# A minibinder against a bacterial DNA transformation protein

The target was a DNA transformation protein from Betaproteobacteria, or possibly one domain of it. Its binding site lay mostly on strands and loops, where aromatic and aliphatic side chains mingled with arginines and lysines.

Target sequence: MARRNEYVDWLCERLAPLGSIRARRMFGAWGLYSGEFFFAIVSDDVFYVKADAVSEADFLREGLTPFTYAMKDGTPQSLRYYPLPESAIDDDGEFLRWARKGVEAALRAPRKLRRPEA

The binder was a 66-residue miniprotein of three helices that met the target mainly through the second and third.

Starting binder sequence: SIEEEIERIAKKYGEDPAEFKFALLDLYIDLKESNPDLSEKEKEKRFRYFLDYIVKKAEKEERERQ

Structure prediction before any mutation:
């Protein structure tokens, strides 16, 4: 990798209480892991955490919009990944509380084992 | 297949192809779980647009350095 992203580095430092945090570049974006669990992305300097049927209502209640991309006809589509509310930006306790929702969603997800063999 | 496309993109663009492949597979699973009413063909189509979005974004960043 030719260059680190200072925002991503800062995020990883703040996220350290949630586990063994690693950032991997996904060209045009970044993927964040807690241990082996992919739980967040960073795109255009926005930190988004994974949501699921359990947690999504919390983000919607805050008026947050999920990560969105366009299909060929311009129709927006989304991944179920959400930014954090503004109240969480400068408060480490709230930051970790909201980010932990991403880790918990990743743990609840039906998962293939990451080991290559059965 | 979509799995072959994911692997091809991970090998071509990934700093760590294996980790990038796993990240893309996780995102594909998330898309499928978020859209249970879509056919498998439509799920693949949507994820292919996501892959195109990511590749185009990375290539745009390369061009803007000139």

All structures and binding effects described here were predicted by computation, and none was measured in a laboratory. Each step mutated the running best, initially the starting design, and was judged against it.

## Helix 2 and the target's Pro110, Arg114 and Arg80

Step 1 changed binder glutamate 33 to glutamine and left predicted binding about the same. Both side chains rested against target Pro110, so the charge seemed to matter little there. The starting design remained the running best.

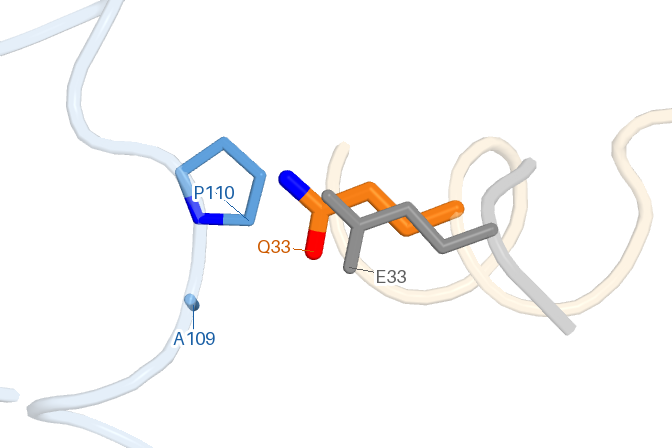
Glutamate 33 to glutamine beside target Ala109 and Pro110, with the old side chain gray, the new one orange and target residues blue. Each close-up shows one of several predicted models, with close polar atoms joined by dashes; only those that persist from model to model count as bonds in the text.

Step 2 combined phenylalanine 22 to isoleucine with isoleucine 54 to valine, with no appreciable effect on predicted binding. Position 22 gave up a glancing contact with target Arg114, while Val54, on helix 3, still reached target Phe27. Some packing on the target's Phe27 and Phe67 was lost elsewhere, apparently at little cost. Neither mutation was kept.

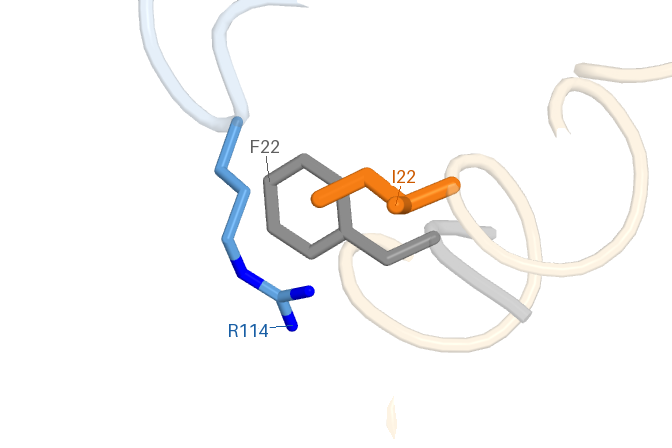
Phenylalanine 22 to isoleucine, with target Arg114.

In step 3, aspartate 30 to tyrosine and serine 34 to glutamate were together predicted to weaken binding. Binder Asp30 had formed a salt bridge with target Lys50 and a hydrogen bond with target Tyr81. The tyrosine instead lay against the target's Lys50, Arg80 and Tyr81 and hydrogen-bonded to its backbone at Ala51 and Arg80. Binder Glu34 replaced serine's hydrogen bond to target Arg80 with a salt bridge. These contacts looked reasonable, but binder Ile9 and Ile54 left target Phe27, perhaps because the larger side chains shifted the binder. The pair was dropped.

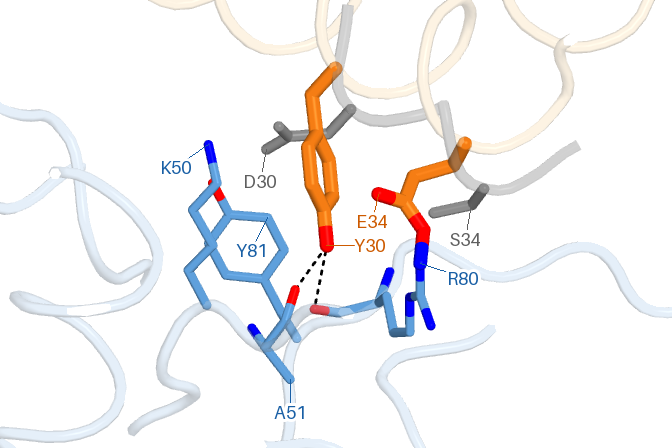
Aspartate 30 to tyrosine and serine 34 to glutamate, with target Lys50, Ala51, Arg80 and Tyr81.

## The target's aromatic surface

Step 4 introduced phenylalanine 50 to glutamate and valine 55 to isoleucine, and predicted binding was far weaker. From helix 3, Phe50 had nestled against the target's Phe67, Tyr69 and Leu79, whereas Val55 only grazed target Phe27. The variant could not be placed reliably on the target and was discarded. Burying a carboxylate in that nonpolar patch was the likely problem.

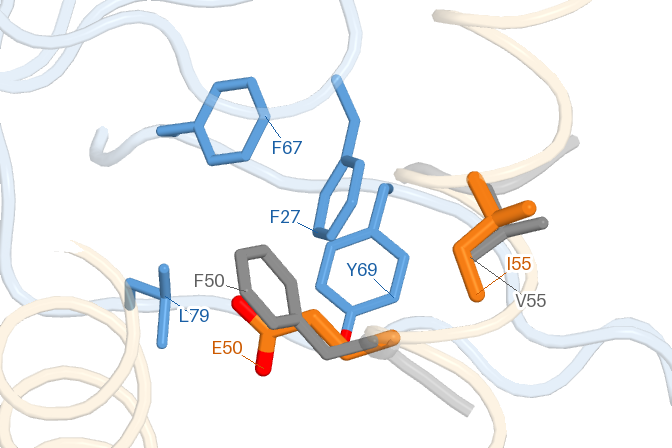
Phenylalanine 50 to glutamate and valine 55 to isoleucine, with target Phe27, Phe67, Tyr69 and Leu79.

Leucine 27 to arginine, alone in step 5, was predicted to impair binding severely. This leucine, midway along helix 2, had sat against the target's Phe38 and Tyr81. No trustworthy complex emerged with arginine, whose length and charge probably suited that space poorly, so leucine stayed.

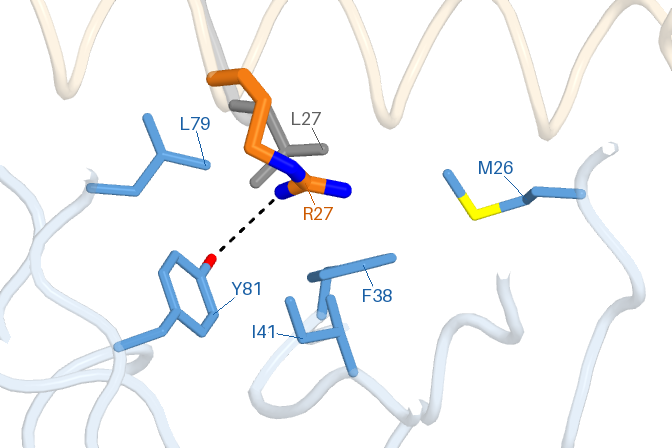
Leucine 27 to arginine, with target Met26, Phe38, Ile41, Leu79 and Tyr81.

Step 6 paired alanine 23 to tryptophan with aspartate 30 to tyrosine and was predicted to diminish binding. Binder Ala23 had touched target Phe38, and tryptophan also reached the target's Met26 and Phe27. Binder Tyr30 made the same exchange of contacts as in step 3. Meanwhile binder Ile9 lost target Phe27 and binder Phe50 lost target Phe67, suggesting that bulk on helix 2 disturbed the fit elsewhere. Both mutations were set aside.

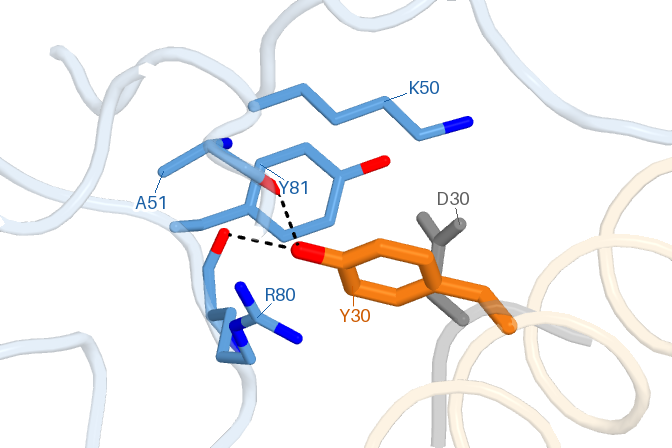
Aspartate 30 to tyrosine, with target Lys50, Ala51, Arg80 and Tyr81.

With leucine 27 to tyrosine and valine 55 to leucine in step 7, predicted binding became much weaker. Binder Leu27's packing against the target's Phe38 and Tyr81 gave way to an uncertain arrangement, so contacts could not show which mutation was responsible. Neither went forward.

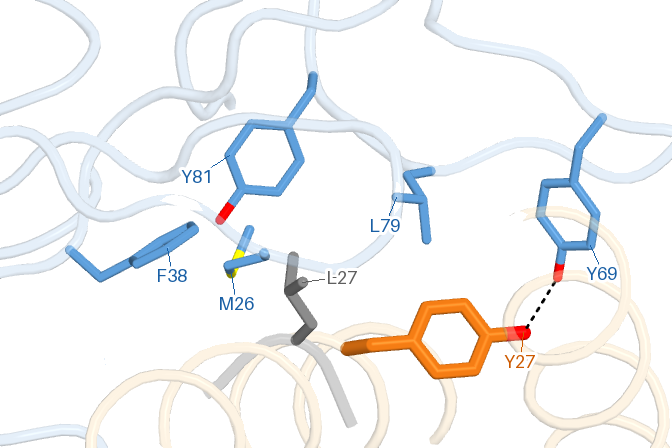
Leucine 27 to tyrosine, with target Met26, Phe38, Tyr69, Leu79 and Tyr81.

Step 8 made valine 55 to isoleucine by itself, and predicted binding was essentially unchanged. The faint contact with target Phe27 disappeared, as did binder Ile9's packing on that ring. Although not kept, this mutation pointed to the glutamate as the main cause of the loss in step 4.

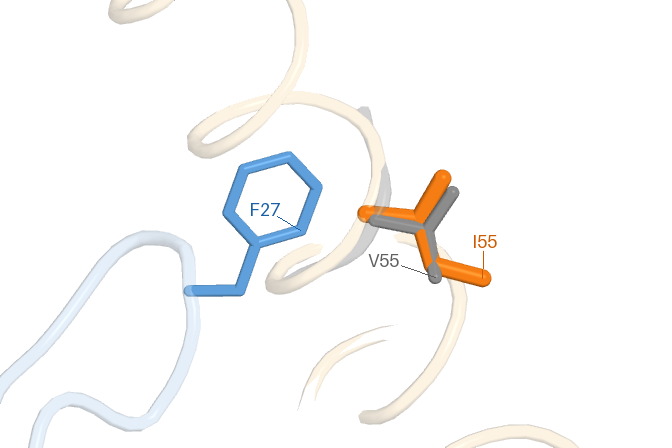
Valine 55 to isoleucine, with target Phe27.

Step 9, leucine 27 to tyrosine alone, was predicted to weaken binding. Again no dependable binding mode was found. Like arginine, tyrosine was probably too large and polar for leucine's place beside the target's Phe38 and Tyr81. The loss was smaller than in step 7, suggesting that binder Leu55 had added to the damage there. The starting design still stood.

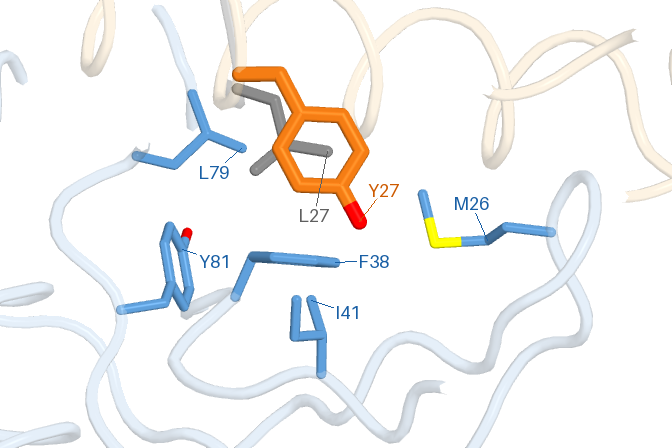
Leucine 27 to tyrosine, with target Met26, Phe38, Ile41, Leu79 and Tyr81.

## Around the target's Arg22, Arg24 and Arg25

Shortening glutamate 61 to aspartate in step 10 made little difference to predicted binding. Near the end of helix 3, either acid formed a salt bridge with target Arg25, and aspartate also touched target Gly28. Side-chain length seemed unimportant, and glutamate was retained.

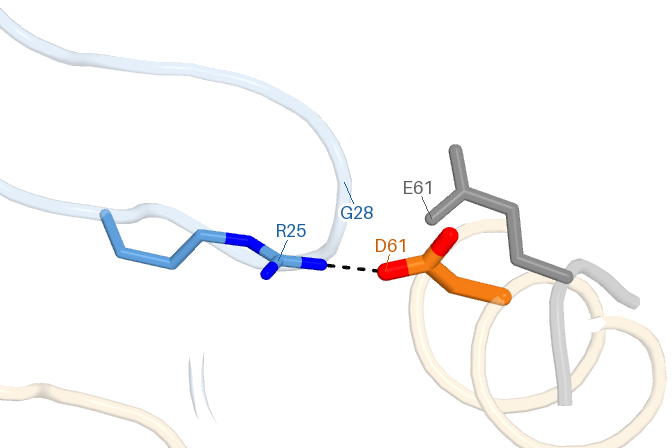
Glutamate 61 to aspartate, with target Arg25 and Gly28.

Step 11 trimmed phenylalanine 20 to alanine and phenylalanine 50 to valine, and predicted binding held roughly steady. Position 20 kept target Phe27 but lost target Met26, and position 50 kept only target Tyr69. Binder Glu19 lost its salt bridge to target Arg24, and binder Arg46 its backbone hydrogen bond to target Tyr69. Neighbours may have compensated, since binder Leu24 now met target Met26 and binder Tyr49 met target Tyr69. The running best did not change.

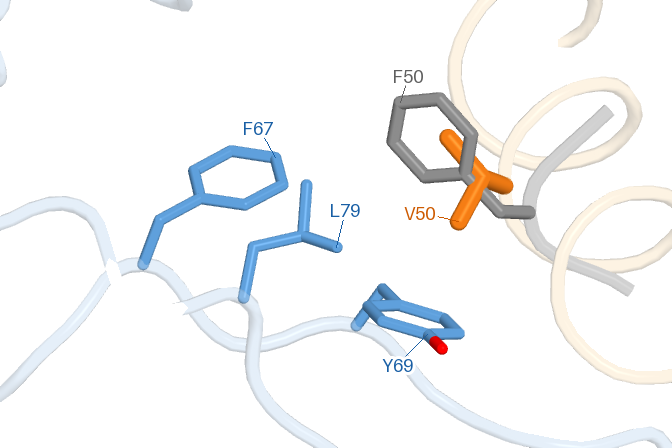
Phenylalanine 50 to valine, with target Phe67, Tyr69 and Leu79.

Glutamate 19 to tryptophan and phenylalanine 50 to isoleucine, in step 12, were predicted to impair binding. Early in helix 2, Glu19 had formed salt bridges with the target's Arg22 and Arg24, whereas tryptophan merely lay against them and target Arg115. Binder Ile50 held the target's Tyr69 and Leu79 but not its Phe67. Since valine had been tolerated at position 50 in step 11, the missing acid was the likelier cause, even though binder Asp16 picked up a salt bridge to target Arg24. The pair was rejected.

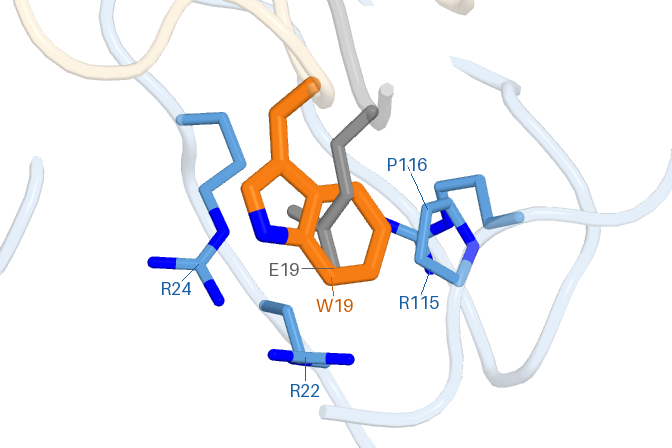
Glutamate 19 to tryptophan, with target Arg22, Arg24, Arg115 and Pro116.

Step 13 changed phenylalanine 20 to aspartate and isoleucine 29 to glutamine, and predicted binding was stronger. Binder Phe20 had leaned on the target's Met26 and Phe27. Aspartate kept the latter contact and formed a salt bridge with target Arg24, as did binder Asp16. Position 29 lost a marginal contact with target Pro110, and binder Asp30 its hydrogen bond to target Tyr81. Better charge matching was a plausible explanation, though neither mutation was tested alone. This variant became the running best.

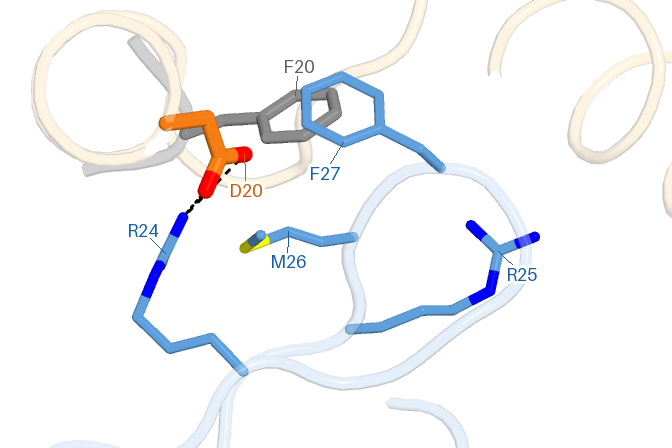
Phenylalanine 20 to aspartate, with target Arg24, Arg25, Met26 and Phe27.

## The target loop at Arg80 and Tyr81

In step 14, aspartate 30 to asparagine was predicted to boost binding. The aspartate's salt bridge with target Lys50 gave way to hydrogen bonds with the target backbone at Ala51 and Arg80, and to packing against its Arg80 and Tyr81. Binder Asp26 took over the salt bridge and touched target Phe38, and binder Leu31 reached target Leu79, although binder Asp16 released target Arg24. Tyrosine had made similar backbone bonds in steps 3 and 6, so asparagine may have offered them without the bulk. It was carried forward.

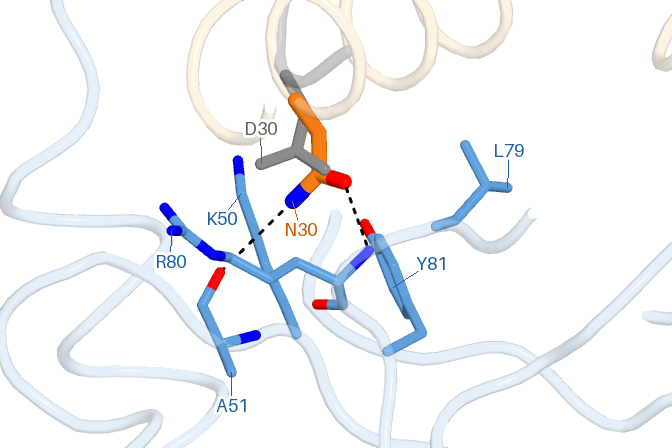
Aspartate 30 to asparagine, with target Lys50, Ala51, Leu79, Arg80 and Tyr81.

Step 15 joined serine 34 to alanine with isoleucine 54 to valine and was predicted to improve binding. Position 34 still rested on target Arg80 and position 54 on target Phe27, while binder Lys57 and Glu61 gained packing on the target's Ala29 and Gly28, respectively. Smaller side chains may have let the helices settle closer, but the contacts did not establish either mutation's share. Both entered the running best.

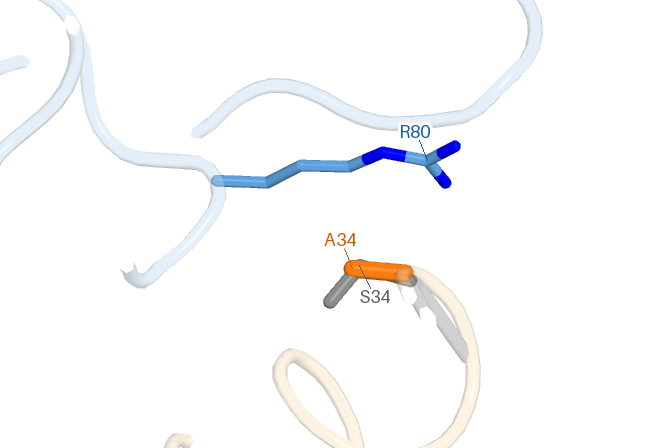
Serine 34 to alanine, with target Arg80.

## The target's arginines and Leu79

Step 16, aspartate 16 to alanine with glutamate 61 to arginine, was predicted to diminish binding. Position 16, in a binder loop, only brushed target Arg24 before and after. At position 61, the salt bridge with target Arg25 became a close approach of positive charges, making repulsion the likely explanation. Binder Arg46 also lost target Met71. Neither mutation was kept.

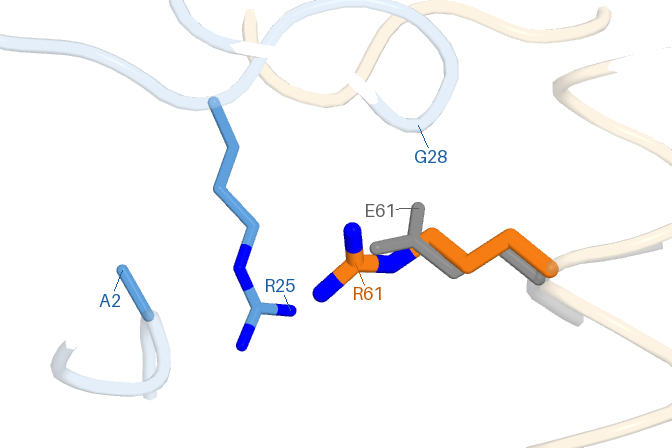
Glutamate 61 to arginine, with target Ala2, Arg25 and Gly28.

After glutamate 19 to aspartate and leucine 31 to tyrosine in step 17, predicted binding was weaker. The shorter acid still paired with the target's Arg22 and Arg24 and added its Arg114, but binder Asp20 lost its salt bridge to target Arg24. Position 31 traded packing on target Leu79 for a hydrogen bond to target Gln77, and binder Asn30 slipped off target Tyr81. Either mutation could have been responsible, and both were dropped.

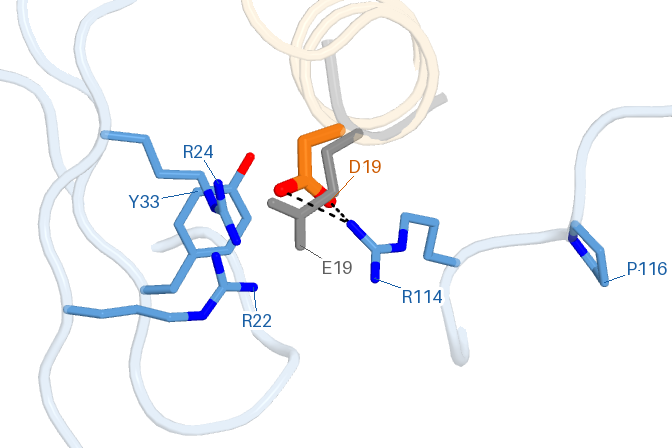
Glutamate 19 to aspartate, with target Arg22, Arg24, Tyr33, Arg114 and Pro116.

## The whole interface

The best design overall came from step 15. It carried Asp20, Gln29, Asn30, Ala34 and Val54, and its predicted binding was far stronger than that of the starting design, with a confidently modelled interface.

Final binder sequence: SIEEEIERIAKKYGEDPAEDKFALLDLYQNLKEANPDLSEKEKEKRFRYFLDYVVKKAEKEERERQ

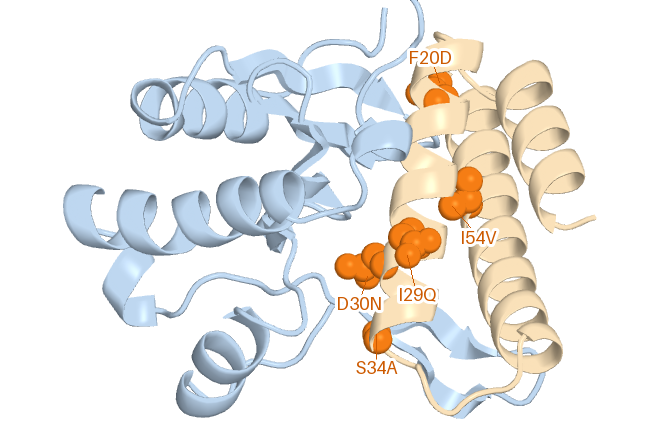
The final complex, with the target pale blue, the binder pale orange and side chains that differ from the start as orange spheres.

The predictions favored a nonpolar centre, with binder Leu27 against the target's Phe38 and Tyr81 and binder Phe50 against its Phe67, Tyr69 and Leu79. Position 27 accepted neither arginine nor tyrosine. Position 50 tolerated valine in one pairing, but apparently not a charge.

Around that centre, they favored acids facing the target's basic residues: binder Glu19 and Asp20 at the target's Arg22 and Arg24 patch, binder Asp26 at target Lys50, and either acid at position 61 opposite target Arg25. A compact amide at binder position 30 suited the target backbone, and the best design had small nonpolar residues at 23, 34 and 54 and leucine at 31. Judging from paired mutations, the predictions argued against a positive charge at binder position 61 and against large aromatics at 19, 23, 30 or 31, even where these added contacts.